# Side-chain replacements in a nanobody against a tetratricopeptide repeat protein

The target is a tetratricopeptide repeat protein from Chloroflexota: MSNKNTEWETHFQEGNSLANAGKHHNAIECFELVIDINPAHNLSWNNIGVAMICLGKYQDALPNFDRAIKIEPNYKEAYHNRGLALMETGQLQEALKDLSKSIELDDTYWSAYRHRSILYQMLKKTDESFQDYLRAKNLESKKP

The starting nanobody, numbered sequentially along its chain: EVQLVESGGGLVQAGGSLRLSCVASGIDISTDTMAWYRQPPGNERDWVATIKGSTLYYADSVKGRFTVSRDNAKNTLYLQMNSLEPEDTATYYCWDDPYVIWGQGTLVTVSS

Backbone model:
């Protein structure tokens, strides 16, 4: 049985539309309206974090992904996205944990392999980097 | 230790009323955003009601029938449920922001 509360659902749809148009500040405002009403909406917490990454606000993005993961510990995209923000803030070992968790949750998630390849290069782990690069290319080439 | 403990659930006939309580310990909830969620049998958890400062939000399915309130002296969140319907049958969970914690839930069963 669906819960037909259109107010927060409308804000969520508007936020996604604005983010897709590159209007990240406006998207965050919409997602913040969602979490005012439905504070455990993990997709909106994640999407605030993503919009902050797009604005270059990597440190500010982290608490939003923390919240999304705490609400849903199996949210593979939130781990991937927090890993990206951690890479940009220089927290490379924590980023490795997050990207690896994202892959553990879905071992076909080629973007997570691609980013872990970059992270391994930053860690000077060339063999591991190359293996993740190959895996990402293989998975990407098999997309329908 | 930070905990939320729900109580007040039970078996009630359609049209009846129940009052759920959520007692917080280890935190002061007086200024927190708090919410009630429910999980019907075999379904995902749904949002029910939120209190944020003095602002109250309700899902359309419960508007006019449910009231969320907070007693800061008792560090307790309440959900007054009136005109209960069988579709309200669920485990009800209290939720606190920013701590992002769930209670264990209290089962409400509404018989037709």
């Amino acid at each position: 049985m669906s819960n037909k509360n259109t107010e927060w659902e409308t804000h969520f749809q508007e936020g996604n539309s604005l983010a897709n148009a590159g209007k990240h500040h406006n998207a965050i405002e919409c997602f913040e309206l969602v979490i005012d009403i439905n504070p455990a909406h993990n997709l909106s917490w994640n999407n605030i974090g993503v919009a902050m990454i797009c604005l270059g606000k990597y440190q500010d993005a982290l608490p939003n992904f923390d919240r999304a993961i705490k609400i849903e510990p199996n949210y593979k995209e939130a781990y991937h996205n927090r890993g990206l923000a951690l890479m940009e803030t220089g927290q490379l070992q924590e980023a490795l944990k997050d990207l690896s968790k994202s892959i553990e949750l879905d071992d076909t998630y080629w973007s997570a392999y691609r980013h872990r390849s970059i992270l391994y290069q930053m860690l000077k782990k060339t063999d591991e980097s190359f293996q993740d690069y190959l895996r990402a290319k293989n998975l990407e080439s098999k997309k329908p | 230790e930070v905990q939320l403990v729900e109580s007040g659930g039970g078996l009630v006939q359609a049209g009846g009323s129940l009052r759920l309580s959520c007692v917080a310990s280890g935190i002061d909830i007086s200024t927190d955003t708090m919410a009630w969620y429910r999980q019907p049998p075999g379904n995902e958890r749904d949002w029910v009601a939120t209190i944020k400062g003095s602002t109250l939000y309700y899902a359309d399915s419960v508007k006019g029938r449910f009231t969320v309130s907070r007693d800061n002296a008792k560090n307790t969140l309440y959900l007054q449920m009136n005109s209960l319907e069988p579709e309200d049958t669920a485990t009800y969970y209290c939720w606190d922001d920013p701590y992002v914690i769930w209670g264990q839930g209290t089962l409400v069963t509404v018989s037709s």

All structures and binding effects here are computed predictions, so experiments might show something different.

## Trial 1: p.Lys52Val, p.Tyr57Asn, p.Val100Leu

With these replacements, does the binder hold the target any differently?

Yes, its predicted hold is far weaker. In the template, the best design so far, binder Lys52 forms a salt bridge with target Asp36, Tyr57 rests on target Ile37, and Val100 lies against target Arg67, Lys70 and Ile71. The variant cannot be placed reliably, so the starting design remains the template.

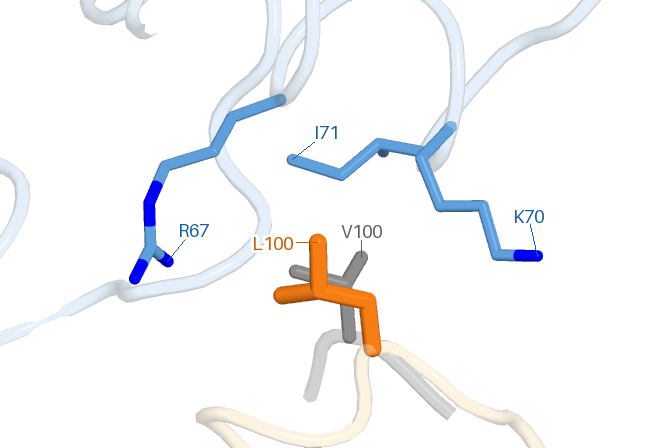
Binder p.Val100Leu, with the old side chain gray, the new one orange, and target Arg67, Lys70 and Ile71 blue. Only one of the repeated predictions is pictured each time, with dashes for its possible hydrogen bonds; the discussion ignores those that don't recur across predictions.

## Trial 2: p.Tyr57Asp, p.Asp97Asn, p.Val100Ile

Is the binder improved by this combination?

It appears not; predicted binding worsens greatly, and the template stays. Binder Asp97 originally pairs with target Arg67, while binder Tyr57 and Val100 supply packing. The new contacts are uncertain, and no single replacement can be blamed.

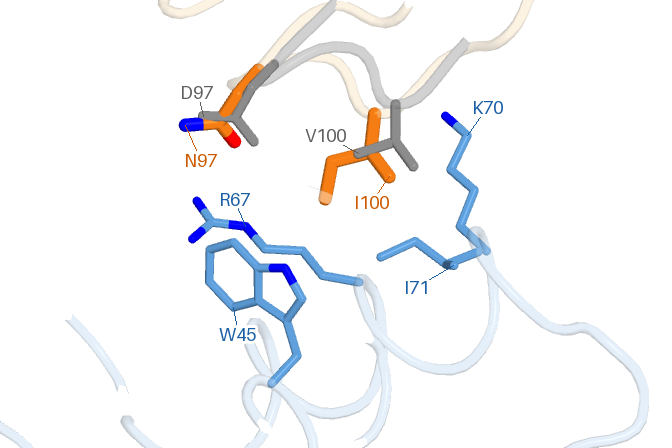
Binder p.Val100Ile and p.Asp97Asn with target Trp45, Arg67, Lys70 and Ile71.

## Trial 3: p.Thr33Ile, p.Thr50Tyr, p.Val100Ala

After these replacements, how well does the nanobody bind?

Probably far less well, so the template is kept. Binder Thr33 touches target Pro39, and Thr50 hydrogen-bonds to the backbone of target Ile37. A bulky tyrosine might crowd that spot, and alanine offers less packing surface than valine, but no dependable structure confirms either idea.

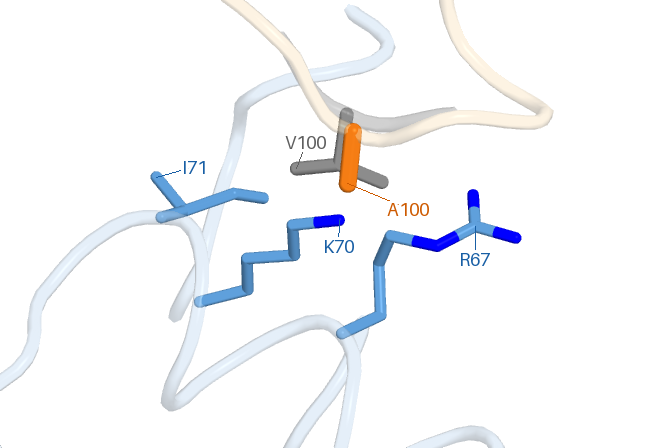
Binder p.Val100Ala, overlaid on the template's pose, with target Arg67, Lys70 and Ile71.

## Trial 4: p.Tyr57Phe, p.Tyr58Lys, p.Asp97Ile

How does this set alter the interaction?

The predicted interaction is sharply diminished, and the set is dropped. The binder loses a hydroxyl at 57, a tyrosine at 58 that grazes target Asn5, and the polar group facing target Arg67. Without a trustworthy placement, their effects cannot be traced.

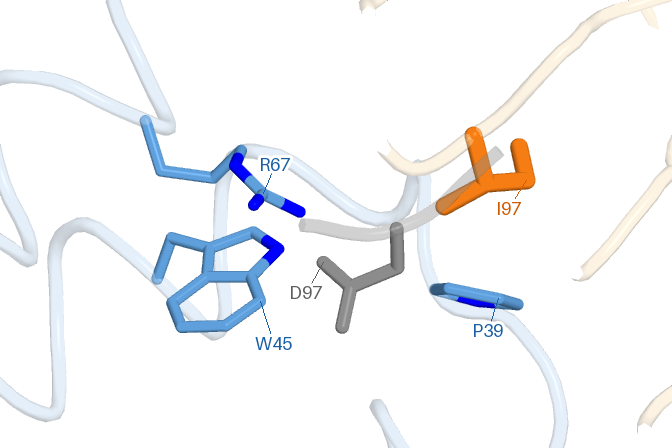
Binder p.Asp97Ile with target Pro39, Trp45 and Arg67.

## Trial 5: p.Thr50Gly, p.Tyr58Arg, p.Pro98Leu

If we swap these in, does the binder's grip change?

Yes, it is expected to loosen greatly, so the template stands. Glycine cannot reproduce binder Thr50's side-chain bond to target Ile37, whereas binder Tyr58 and Pro98 have only marginal contacts to lose. Altered loop flexibility might also matter, but the bound arrangement is unresolved.

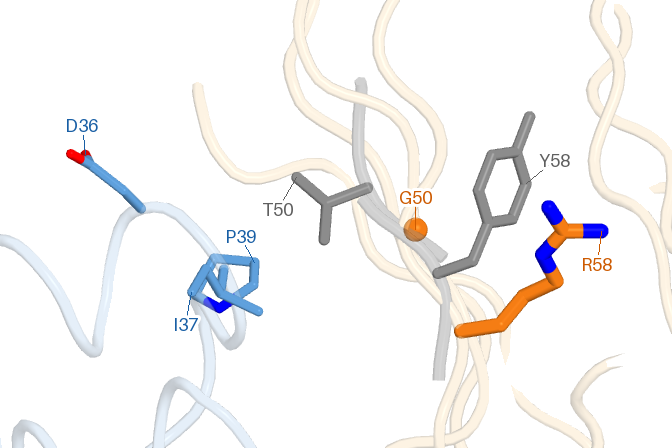
Binder p.Thr50Gly and p.Tyr58Arg with target Asp36, Ile37 and Pro39.

## Trial 6: p.Trp95Arg, p.Asp97Ser

Does this pair improve the binder?

It appears not; modelled binding is far worse, with no clear docking position, and neither replacement is kept. Binder Trp95 covers target Pro39 and Ala40, a nonpolar patch that plausibly suits arginine poorly. The partner of target Arg67 also changes, which clouds the cause.

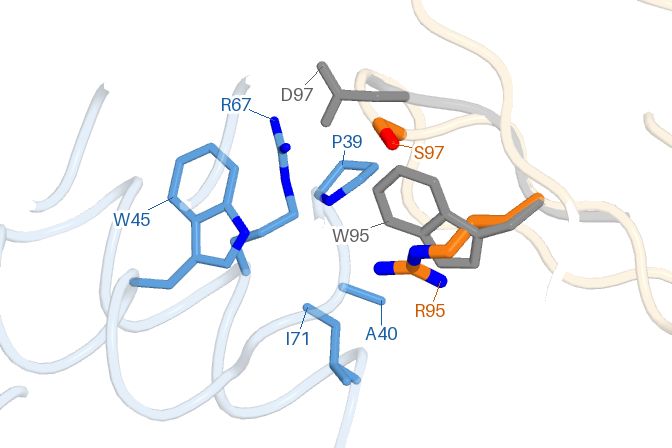
Binder p.Trp95Arg and p.Asp97Ser, overlaid on the template's pose, with target Pro39, Ala40 and Arg67.

## Trial 7: p.Lys52Val, p.Tyr57Lys, p.Trp95Leu

How well does the nanobody bind after these changes?

Much less well, by prediction, so the template is unchanged. The binder gives up the lysine paired with target Asp36 and the aromatic rings against target Ile37, Pro39 and Ala40. Any of these losses could matter; where the new side chains settle is unknown.

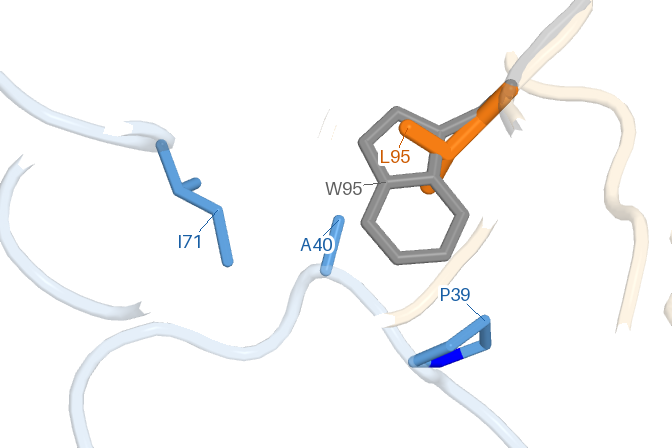
Binder p.Trp95Leu, overlaid on the template's pose, with target Pro39, Ala40 and Ile71.

## Trial 8: p.Asp32Asn

What does this replacement do to the interaction?

It leaves the predicted interaction essentially unaltered and is not adopted. Neither residue at this CDR1 position touches the target consistently, which probably explains why removing the charge matters little.

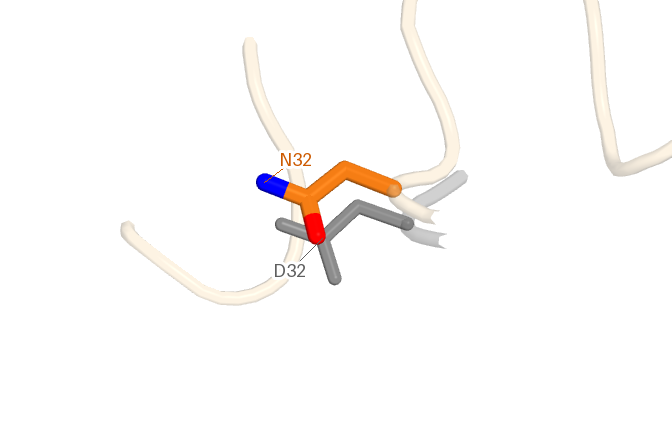
Binder p.Asp32Asn, with no target residue near enough to draw.

## Trial 9: p.Ala59Ser, p.Tyr99Asp, p.Val100Met

Does this variant hold the target any differently?

Not really; its computed hold is about the same, and the template stays. Binder position 59 makes no lasting contact either way. Asp99 lacks Tyr99's backbone bond to target Lys70, and Met100 meets target Arg67 and Lys70 but loses Ile71. New packing between binder Thr50 and target Pro39 may compensate.

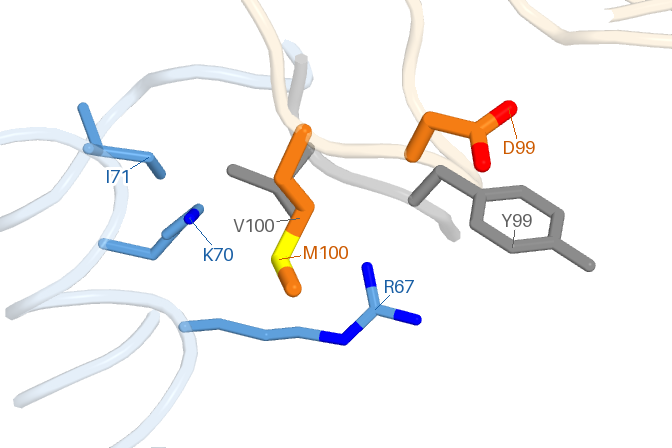
Binder p.Val100Met and p.Tyr99Asp with target Arg67, Lys70 and Ile71.

## Trial 10: p.Asp97Asn

Is the binder improved by this replacement alone?

It appears so; predicted binding is better, and the variant becomes the template. In CDR3, Asn97 trades the salt bridge for side-chain and backbone hydrogen bonds to target Arg67, and also leans on target Pro39. A neutral amide may sit more comfortably than a carboxylate beside that nonpolar ring. Trial 2's decline therefore probably involves its other replacements.

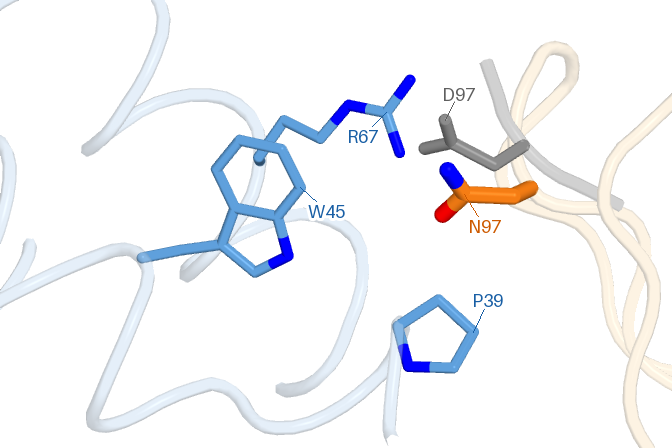
Binder p.Asp97Asn with target Pro39, Trp45 and Arg67.

## Trial 11: p.Tyr57His, p.Tyr99Thr, p.Val100Tyr

After these replacements, how well does the nanobody bind?

Less well, the prediction suggests, so they are set aside. Binder His57 keeps target Ile37 but loses Asp36, position 99 still only brushes target Lys70, and Tyr100 adds a hydrogen bond to target Arg67. Meanwhile, binder Lys52 stops packing against target Asp36, and Asn97 loses both target Pro39 and its backbone bond to Arg67. The large Tyr100 may disturb its neighbour, though its effect is not isolated.

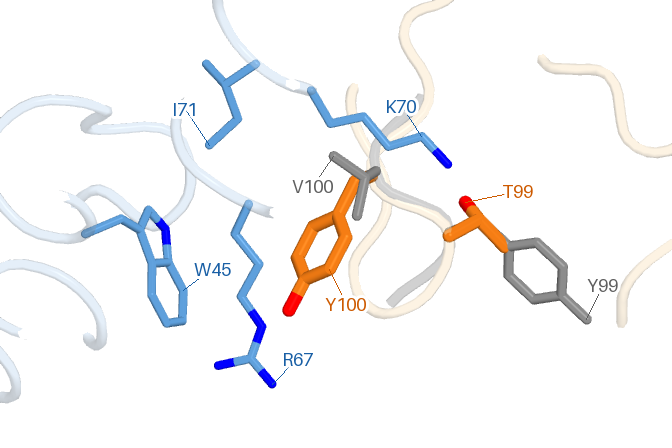
Binder p.Val100Tyr and p.Tyr99Thr with target Trp45, Arg67, Lys70 and Ile71.

## Trial 12: p.Thr33Gln, p.Val100Pro

How does this pair alter the interaction?

The modelled interaction is enhanced, and both join the template. Binder Gln33, longer than threonine, retains target Pro39 while hydrogen-bonding to the backbone of Ile35 and Asp36. Pro100, like valine, lies against target Arg67 and Lys70 and may stiffen CDR3. Binder Trp102 gains a bond to target Ile71's backbone, although Tyr57 slips off target Asp36. Either replacement could account for the gain.

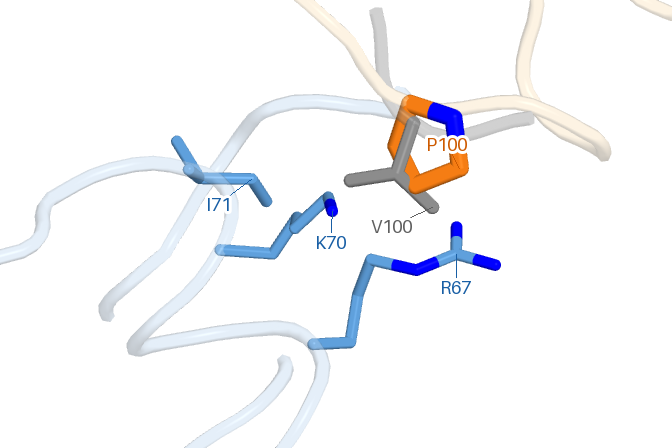
Binder p.Val100Pro with target Arg67, Lys70 and Ile71.

## Trial 13: p.Thr50Asn, p.Tyr57His, p.Pro98Ala

If we swap these in, does the binder hold on any differently?

Yes, it is predicted to hold on better, and all three enter the template. In CDR2, Asn50 bonds to the target backbone at Asp36 instead of Ile37, and both Asn50 and His57 preserve packing against target Ile37. Ala98 gives up a faint touch on target Arg67, which binder Trp95 now contacts. The fit may be closer, but the credit cannot be divided.

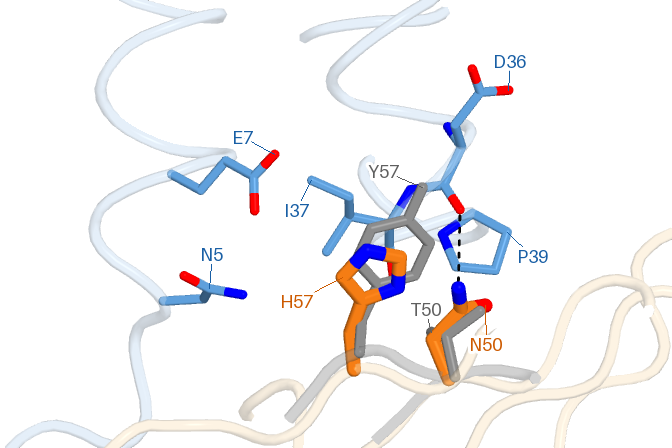
Binder p.Thr50Asn and p.Tyr57His with target Asp36, Ile37 and Pro39.

## Trial 14: p.Asn97Met

Does methionine here improve the binder?

It appears not; computed binding worsens, and the template keeps Asn97. Met97 retains the backbone bond to target Arg67 and packs against target Trp45 instead of Pro39. The missing side-chain hydrogen bond to Arg67 is a likely cost.

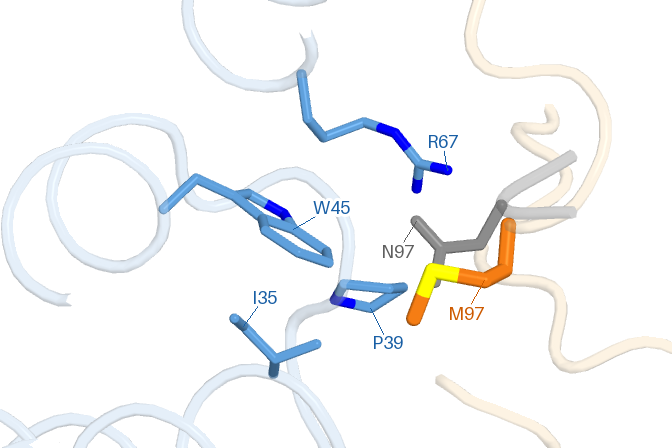
Binder p.Asn97Met with target Ile35, Pro39, Trp45 and Arg67.

## Trial 15: p.Asn97Ile

With isoleucine here, how well does the nanobody bind?

Less well, according to the prediction, so the template stands. Ile97 preserves the contact with target Pro39 and the backbone bond to target Arg67, but that arginine loses its side-chain bonding partner and its contact with binder Trp95. Nonpolar packing seemingly cannot substitute for the amide.

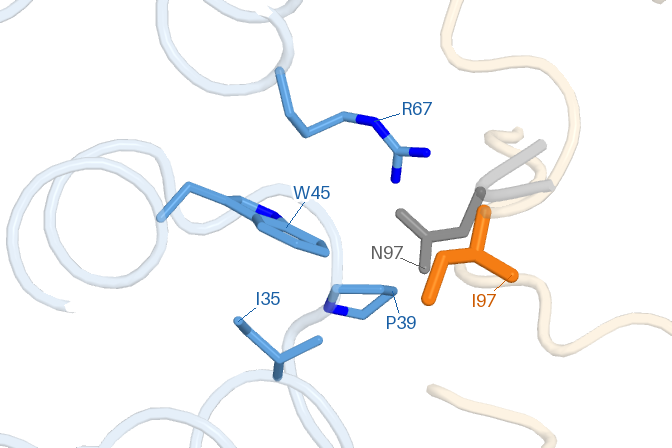
Binder p.Asn97Ile with target Ile35, Pro39, Trp45 and Arg67.

## What this target wants from a binder

The best design comes from trial 13 and is predicted to bind far better than the start. It carries p.Thr33Gln, p.Thr50Asn, p.Tyr57His, p.Asp97Asn, p.Pro98Ala and p.Val100Pro.

Its sequence: EVQLVESGGGLVQAGGSLRLSCVASGIDISTDQMAWYRQPPGNERDWVANIKGSTLHYADSVKGRFTVSRDNAKNTLYLQMNSLEPEDTATYYCWDNAYPIWGQGTLVTVSS

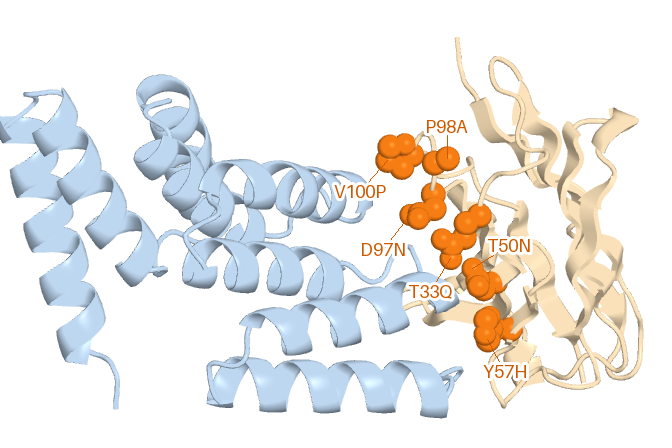
The final complex, with the target pale blue, the binder pale orange and the replaced side chains as orange spheres.

The predictions favor aromatic binder residues around the target's Ile37 to Ala40 stretch: framework Tyr37, Trp47 and Trp102, plus Trp95 in CDR3. Binder His57 adds a ring against target Ile37, and small Ala35 meets target Pro39.

Around this core, they favor hydrogen-bonding amides. The clearest case is binder Asn97 facing target Arg67, where aspartate, methionine and isoleucine all fare worse. Binder Gln33 and Asn50, which reach the target backbone, and compact Pro100 are supported only in combinations. Binder Lys52 supplies a positive charge for target Asp36.

The predictions argue against a nonpolar side chain at binder position 97. More tentatively, since these changes never occur alone, they discourage removing Trp95 or Lys52, losing the ring at 57, or placing glycine or tyrosine at 50.